# Side-chain replacements in a minibinder against PdeM

The target was PdeM, a ligase-associated DNA damage response endonuclease from a Saprospiraceae bacterium. Its site centred on β-strands and an adjoining loop, with both hydrophobic and charged side chains. All structures and binding effects were a model's predictions, not measurements.

Target sequence: MERNSNQANLIHIINGQSLRLLSEKAILWEEEKALILADLHLGKISHFRKNGIAVPIDAEMENFERFSMLLLNNEVEVVYILGDLFHSHHNNQWHLFKNLLGQFSHVVFHLIIGNHDILPVEEYRAENLILHNDEFIIKGFIFTHFPIDSSAHFNICGHIHPGVKMVGKGRQSLRFPCYYISEKQLILPAFGAFTGLHIMEVNEKNSIYIVSENEVINLC

Starting binder, 65 residues: MKVIVSFDNGELLEVKDADSLDELMDWLDEVRVKHLKERGLDPEDYEVVNVEFGKGIFKVEIKKL

The predicted pose of the binder on its target:
């Protein structure tokens, strides 16, 4: 098994922009004081419990806590949420999110709507929340929920929940979420816990950064 | 990172702090073989898989193939 340097976060430069890949499964875009993340799936833990699936008691609060701590610990003025903020509508997690928006009223939140963001329009209204149906273009980037093929802009997206399977000595099958970066596209790992992983093909033409609990590791 | 190893029935087997992924993977093979042999089980019938746990903890299970 080959590995590059082991760091809590790594900076990847795209179009002269500094994208800091965080072990919290979010990107800090330093020049714009912006946080970029995808696939929080708020409400998914409550759904599992209603259907008898055992999960840790504090799992949903951990996602909110992780998100809040990123905002508190960094100079963030803008947040880009690249879809799948909520698992379903009519759950208490929507109200927790609205409270968070109020706590960070100095931050502007952009939500690029994903395939699971089925919410009443009236509930998605806040002074610091801006909704986008398909995409948002800024400084040579095109932010989408789904991966797209763009000739004009570097695509940053989610949806896939990318991961890498690592096979070690003996019978080991370890899976890690990853940042999956190609020539014109970056796919974010899912932010939310218990979201599953889509195992990506490892090849030397892509930059792959696996995420463990406290580390971001350049695989290739 | 703090690593917790359990058997597929939930039994806690080992806890360790690991400094690197290589250290972790070498150690996990040793732990897998040790505990399977102690129980008279064939190591070739079991794998180590990671499960999501949170709070900076890396949890793995020894699980039958």

The binder's helix initially lay against target Met166, Leu174 and Phe176, and its third strand paired with the target backbone at Arg171 and Ser173. Each mutant was built from and compared with the template, the best design up to that point.

## Ala18Val + Leu21Ile + Met25Phe

With these replacements in place, predicted binding rose, and the mutant became the template. In the helix, Phe25 retained methionine's contacts with target Gln172 and Leu174 and added Met166, Gly168 and Phe176. Ile21 left target Met166, kept Phe176 and reached Ser212, Glu215 and Ile217. Position 18 stayed outside the interface. The pose shifted, drawing binder Leu24 and Leu28 onto target Leu174. Fuller hydrophobic coverage probably helped, but no single replacement could be credited.

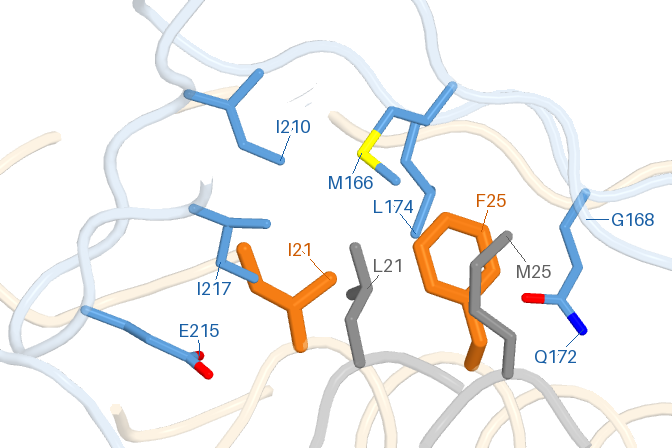
Met25Phe and Leu21Ile near target Met166, Leu174 and Ile217, with old side chains gray, new ones orange and target residues blue. These views use one predicted model apiece and draw its polar contacts as dashes; only those that persist from model to model count as bonds in the text.

## Ser20Ala

Following Ser20Ala, the complex showed essentially unchanged predicted binding, so the template stood. This loop serine had only grazed target Asn6 and Glu215, and alanine still grazed Glu215. The hydroxyl apparently contributed little.

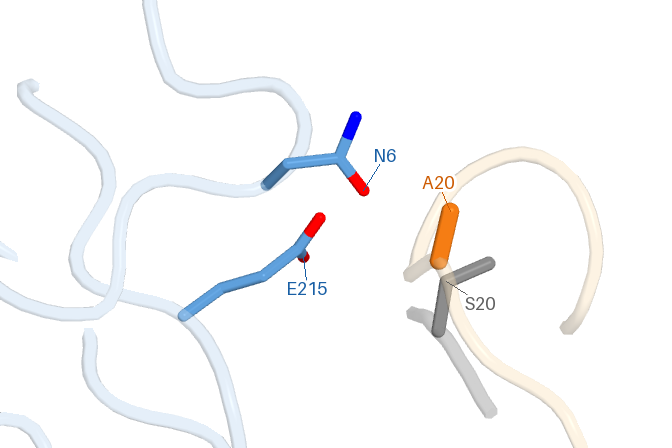
Ser20Ala near target Asn6 and Glu215.

## Leu28Trp

Once Leu28Trp was made, the binder was expected to grip far more loosely than the template, and serine's and leucine's positions both remained as they were. Leu28 had rested against target Leu174, whereas the mutant could not be placed reliably. The bulky indole probably did not fit between the helix and the target strand.

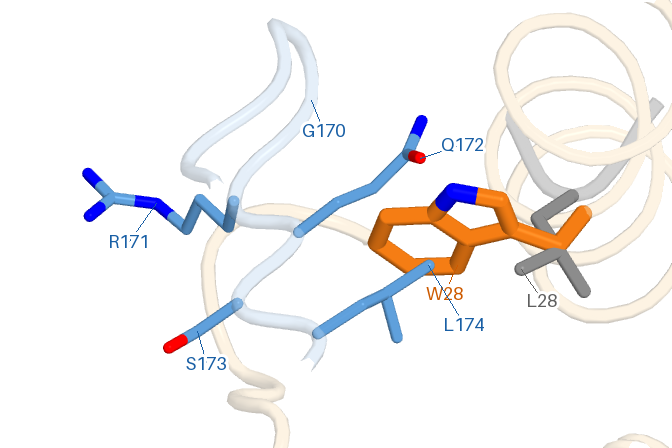
Leu28Trp, overlaid on the earlier pose, near target Gln172, Ser173 and Leu174.

## Lys2Ala + Glu44Asp + Phe58Thr

Making these replacements lowered predicted binding, and they were dropped. The shorter Asp44 kept a backbone hydrogen bond to target Arg171 but lost the salt bridge. In the fourth strand, Thr58 gave up phenylalanine's contact with target Phe176. Ala2 merely brushed target Glu213. Either loss could have been responsible.

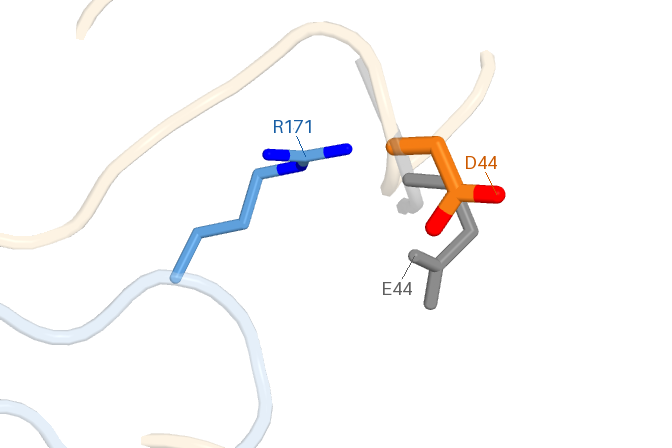
Glu44Asp beside target Arg171.

## Phe53Gln

Within the binder, Phe53Gln increased predicted affinity and was carried forward. The third-strand phenylalanine had scarcely reached target Phe48, whereas glutamine hydrogen-bonded to the backbone of target Arg175. Binder Lys55 also gained a backbone hydrogen bond to target Glu62. An amide able to satisfy a backbone group seemed more useful here than a poorly engaged ring.

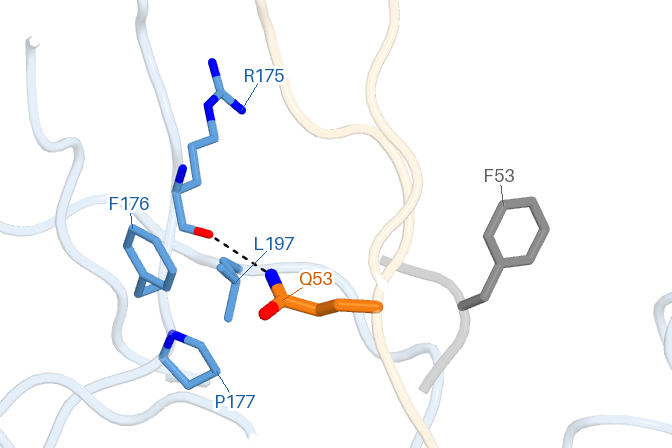
Phe53Gln near target Arg175, Phe176 and Pro177, with the old binder overlaid on the new pose.

## Ser20Thr + Lys55Ala

With this pair included, the binder was predicted to outbind the template by a wide margin, and it took over that role. Thr20 settled against target Glu215, which serine had only skimmed. In another loop, Ala55 lost lysine's salt bridge to target Asp58 and hydrogen bond to Glu62, but still touched Glu62 and now met Phe194. Closer packing may have outweighed an exposed ion pair, though neither replacement was isolated.

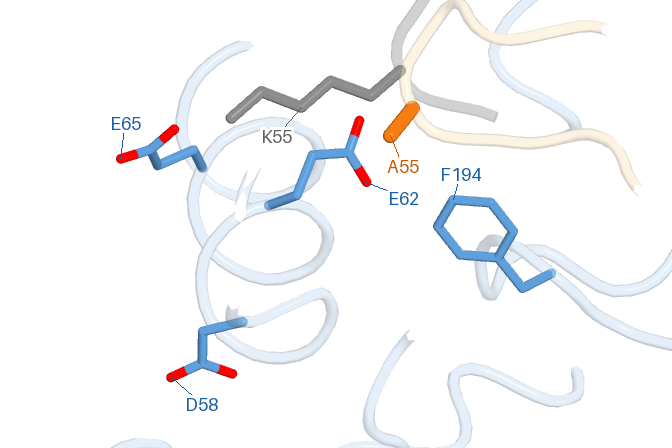
Lys55Ala near target Asp58, Glu62 and Phe194.

## Ile21Gln + Val48Ala + Val49Ala

With these replacements, predicted binding fell sharply, no dependable pose emerged, and the template was retained. Ile21 had lain against target Phe176 and Ile217, a poor environment for a polar amide. Val48 had paired with the backbone of target Arg171 and Ser173, while Val49 was peripheral. Alanine favors β-strands less than valine does, so the pairing may also have suffered.

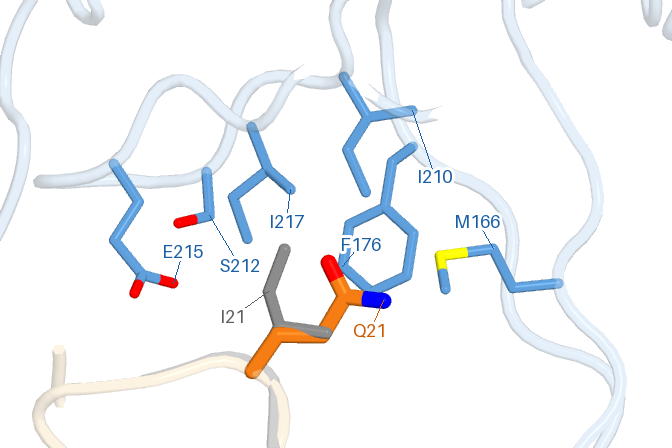
Ile21Gln, overlaid on the earlier pose, near target Phe176, Ser212 and Ile217.

## Asp8Glu + Glu52Asp

Following these replacements, the complex showed impaired predicted binding, and the mutant was set aside. Loop position 8 stayed clear of the target. Shortening strand residue 52 moved its contact from target Phe48 to Phe194, and binder Asp22 lost its salt bridge to target Arg3. These changes did not clearly explain the decline.

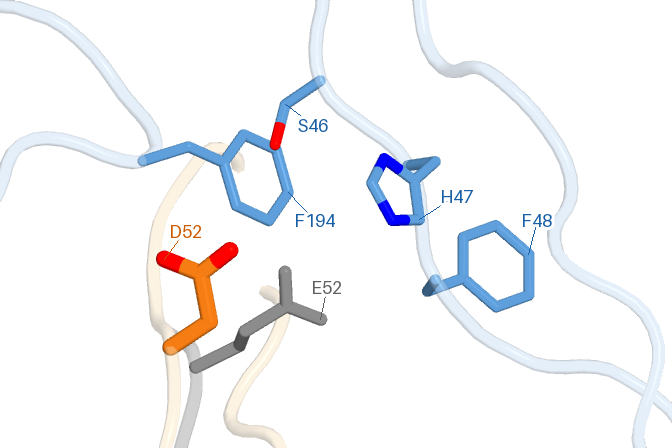
Glu52Asp near target Phe48 and Phe194.

## Lys59Gln

Once Lys59Gln was made, the expected grip roughly matched the template's, and lysine was kept. Unlike lysine, this fourth-strand glutamine touched target Phe48 and Arg49 and hydrogen-bonded to the latter's backbone. The salt bridge from binder Asp22 was lost, however, and the new contacts brought no net gain.

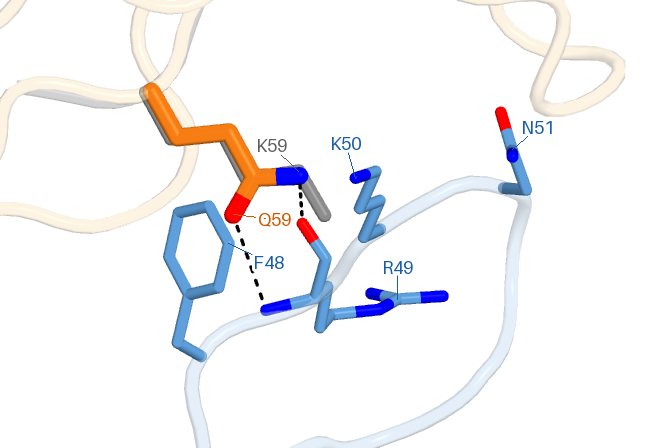
Lys59Gln near target Phe48 and Arg49.

## Ser6Thr + Val15Ile + Lys59Gln

Making these three replacements left predicted binding where it was, and none was adopted. None of these strand positions engaged the target steadily, before or after. Gln59's failure to repeat its earlier contacts suggested that they were weak.

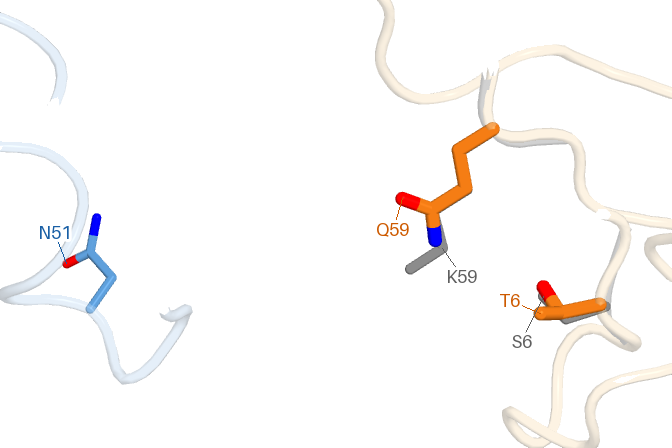
Lys59Gln and Ser6Thr, with target Asn51.

## Ile21Val + Val48Trp + Glu52Gly

Within the binder, this combination greatly decreased predicted affinity and was discarded. The complex could not be modelled with confidence. Valine may have underfilled Ile21's place by target Phe176 and Ile217, and tryptophan may have crowded the strand pairing at position 48. Glycine removed the side chain that had met target Phe48 and could have loosened the strand.

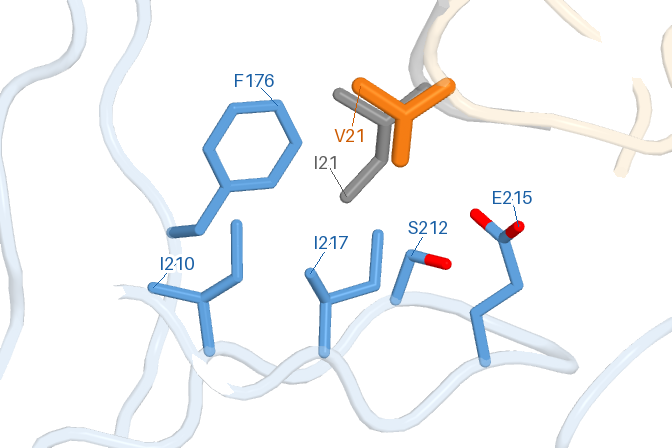
Ile21Val, overlaid on the earlier pose, near target Phe176, Ile210 and Ile217.

## Trp27Tyr + Lys59Gln

With this pair included, the binder was predicted to track the template closely and did not replace it. Neither aromatic at helix position 27 engaged the target, while Gln59 reached target Phe48. Gains and losses around the target's Gly170–Arg171 loop and elsewhere appeared to balance.

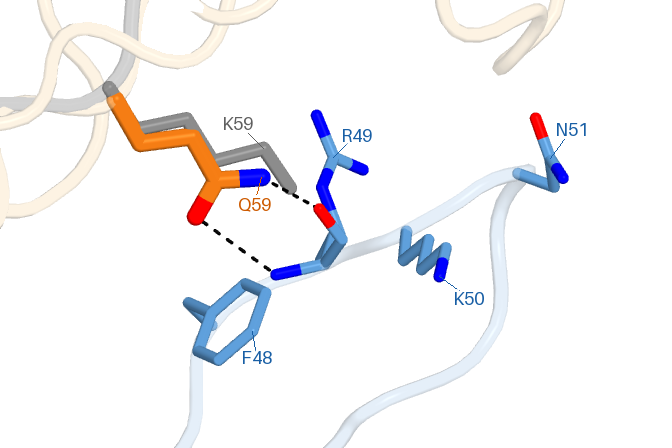
Lys59Gln near target Phe48, Arg49 and Asn51.

## Asp22Ser + Phe25Met + Ala55Leu

With these replacements in place, predicted binding stayed level, and the template remained. Ser22 lost the salt bridge to target Arg3. Met25 kept the backbone hydrogen bond to target Gln172 but lost the ring's broad packing. Leu55 added target Ala193 to alanine's contacts, perhaps compensating. Phe25 was therefore not indispensable in this combination.

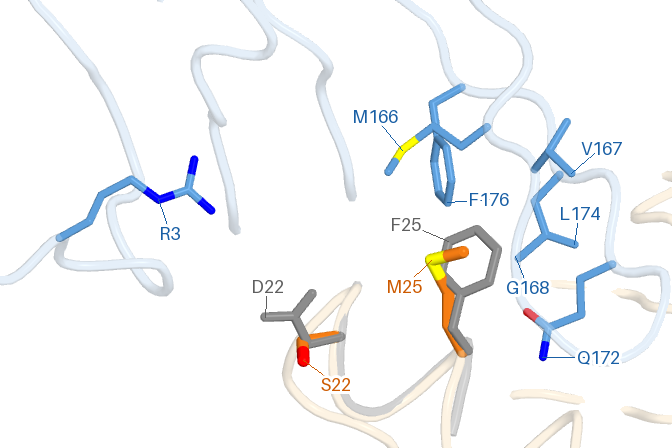
Phe25Met and Asp22Ser near target Arg3, Met166, Leu174 and Phe176.

## Val15Ile

Following Val15Ile, the complex showed no real change in predicted binding, and valine was retained. Both side chains in the second strand stayed away from the target. A new backbone hydrogen bond from binder Gly56 to target Glu213 brought no evident benefit.

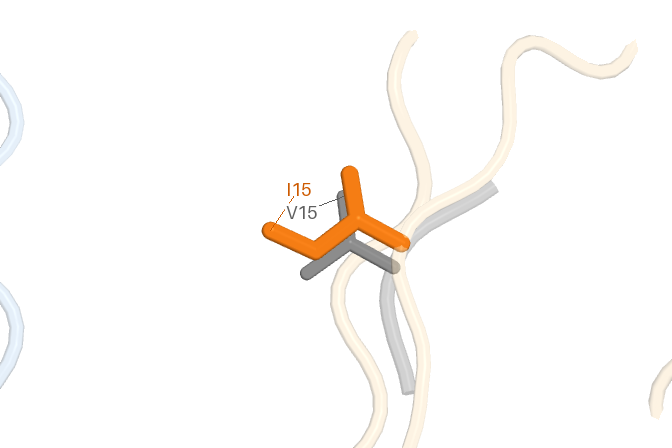
Val15Ile, with no target residue close enough to draw.

## Val33Ile + Val51Thr

Once these replacements were made, the expected grip was about as tight as the template's, and they were not kept. Neither helix position 33 nor strand position 51 held a lasting target contact, which probably explained their tolerance of similarly shaped residues.

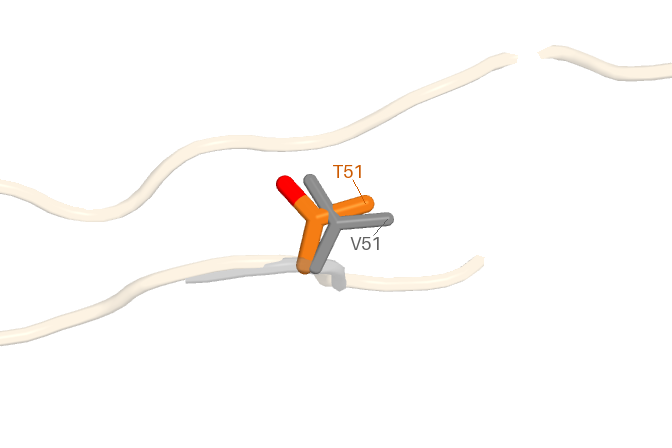
Val51Thr, with no target residue nearby.

## Glu52Asp + Lys59Gln

Making this pair left predicted binding steady, so the template stood. Asp52 again traded target Phe48 for Phe194, but Gln59 now touched Phe48, and binder Gln53 and Phe58 gained contacts. These may have offset the shortening. Asp52 was evidently not unfavorable in every setting.

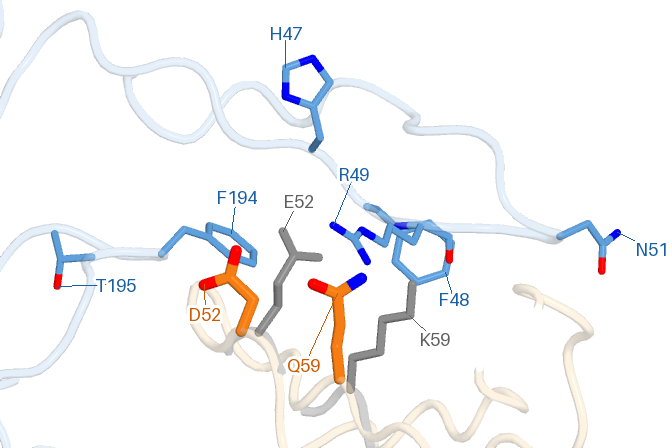
Glu52Asp and Lys59Gln near target Phe48, Arg49 and Phe194.

## Ser6Thr

Within the binder, Ser6Thr did not appreciably alter predicted affinity and was not adopted. This first-strand position lay outside the interface with either residue, apparently leaving the added methyl nothing to engage.

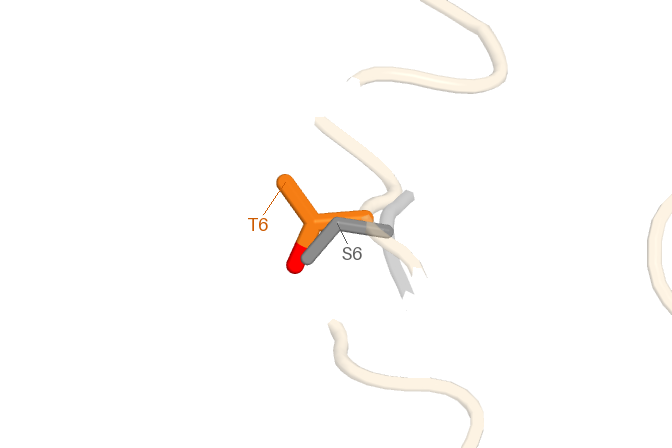
Ser6Thr, with no target residue in range.

## Phe25Trp + Arg32Tyr + Tyr46Phe

With these replacements included, the binder was predicted to underperform the template, which was kept. Trp25 gained target Val167 but lost Phe176 and the hydrogen bond to Gln172. Binder Leu24 also left target Phe176, suggesting that the larger ring displaced the helix. Tyr32 lost arginine's hydrogen bond to the backbone of target Gly170, while position 46 still only grazed target Arg171. Either helix replacement could have caused the decline.

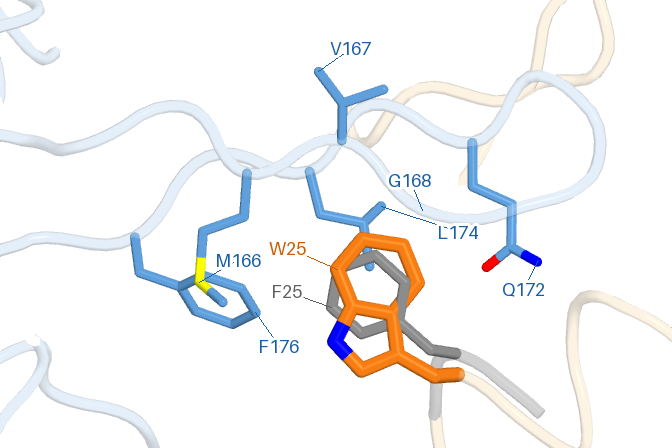
Phe25Trp near target Met166, Val167, Leu174 and Phe176.

## The final design

The best design carried Ala18Val + Ser20Thr + Leu21Ile + Met25Phe + Phe53Gln + Lys55Ala. Its interface was modelled confidently, and its predicted binding far exceeded that of the starting binder.

Final sequence: MKVIVSFDNGELLEVKDVDTIDELFDWLDEVRVKHLKERGLDPEDYEVVNVEQGAGIFKVEIKKL

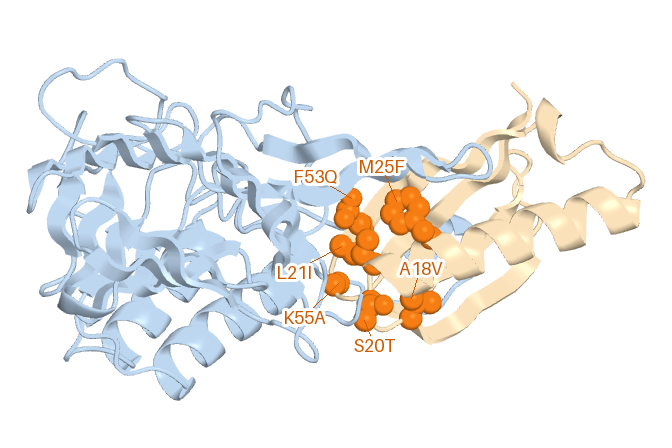
The final complex, with the target pale blue, the binder pale orange and side chains that differ from the start as orange spheres.

## What the target wanted from a binder

The predictions favored a hydrophobic helix face over target Met166, Leu174, Phe176 and Ile217, formed by binder Ile21, Leu24, Phe25 and Leu28 and supported by Phe58. Beside it, they favored a strand paired with the target through Val48, with the amides of Asn50 and Gln53 bonding to the backbone of target Arg175.

At the edges, the best design placed Thr20 against target Glu215 and a small nonpolar residue at 55 against target Phe194, where leucine also appeared acceptable. Binder Arg32 and Glu44 supplied long polar side chains to the target's Gly170–Arg171 loop.

The clearest single replacement to avoid was tryptophan at binder position 28. Combinations that altered Ile21 and Val48, shortened Glu44 and Phe58, or put tryptophan at 25 and tyrosine at 32 were also disfavored, although their individual effects were unresolved. Conservative replacements away from the interface offered no predicted gain.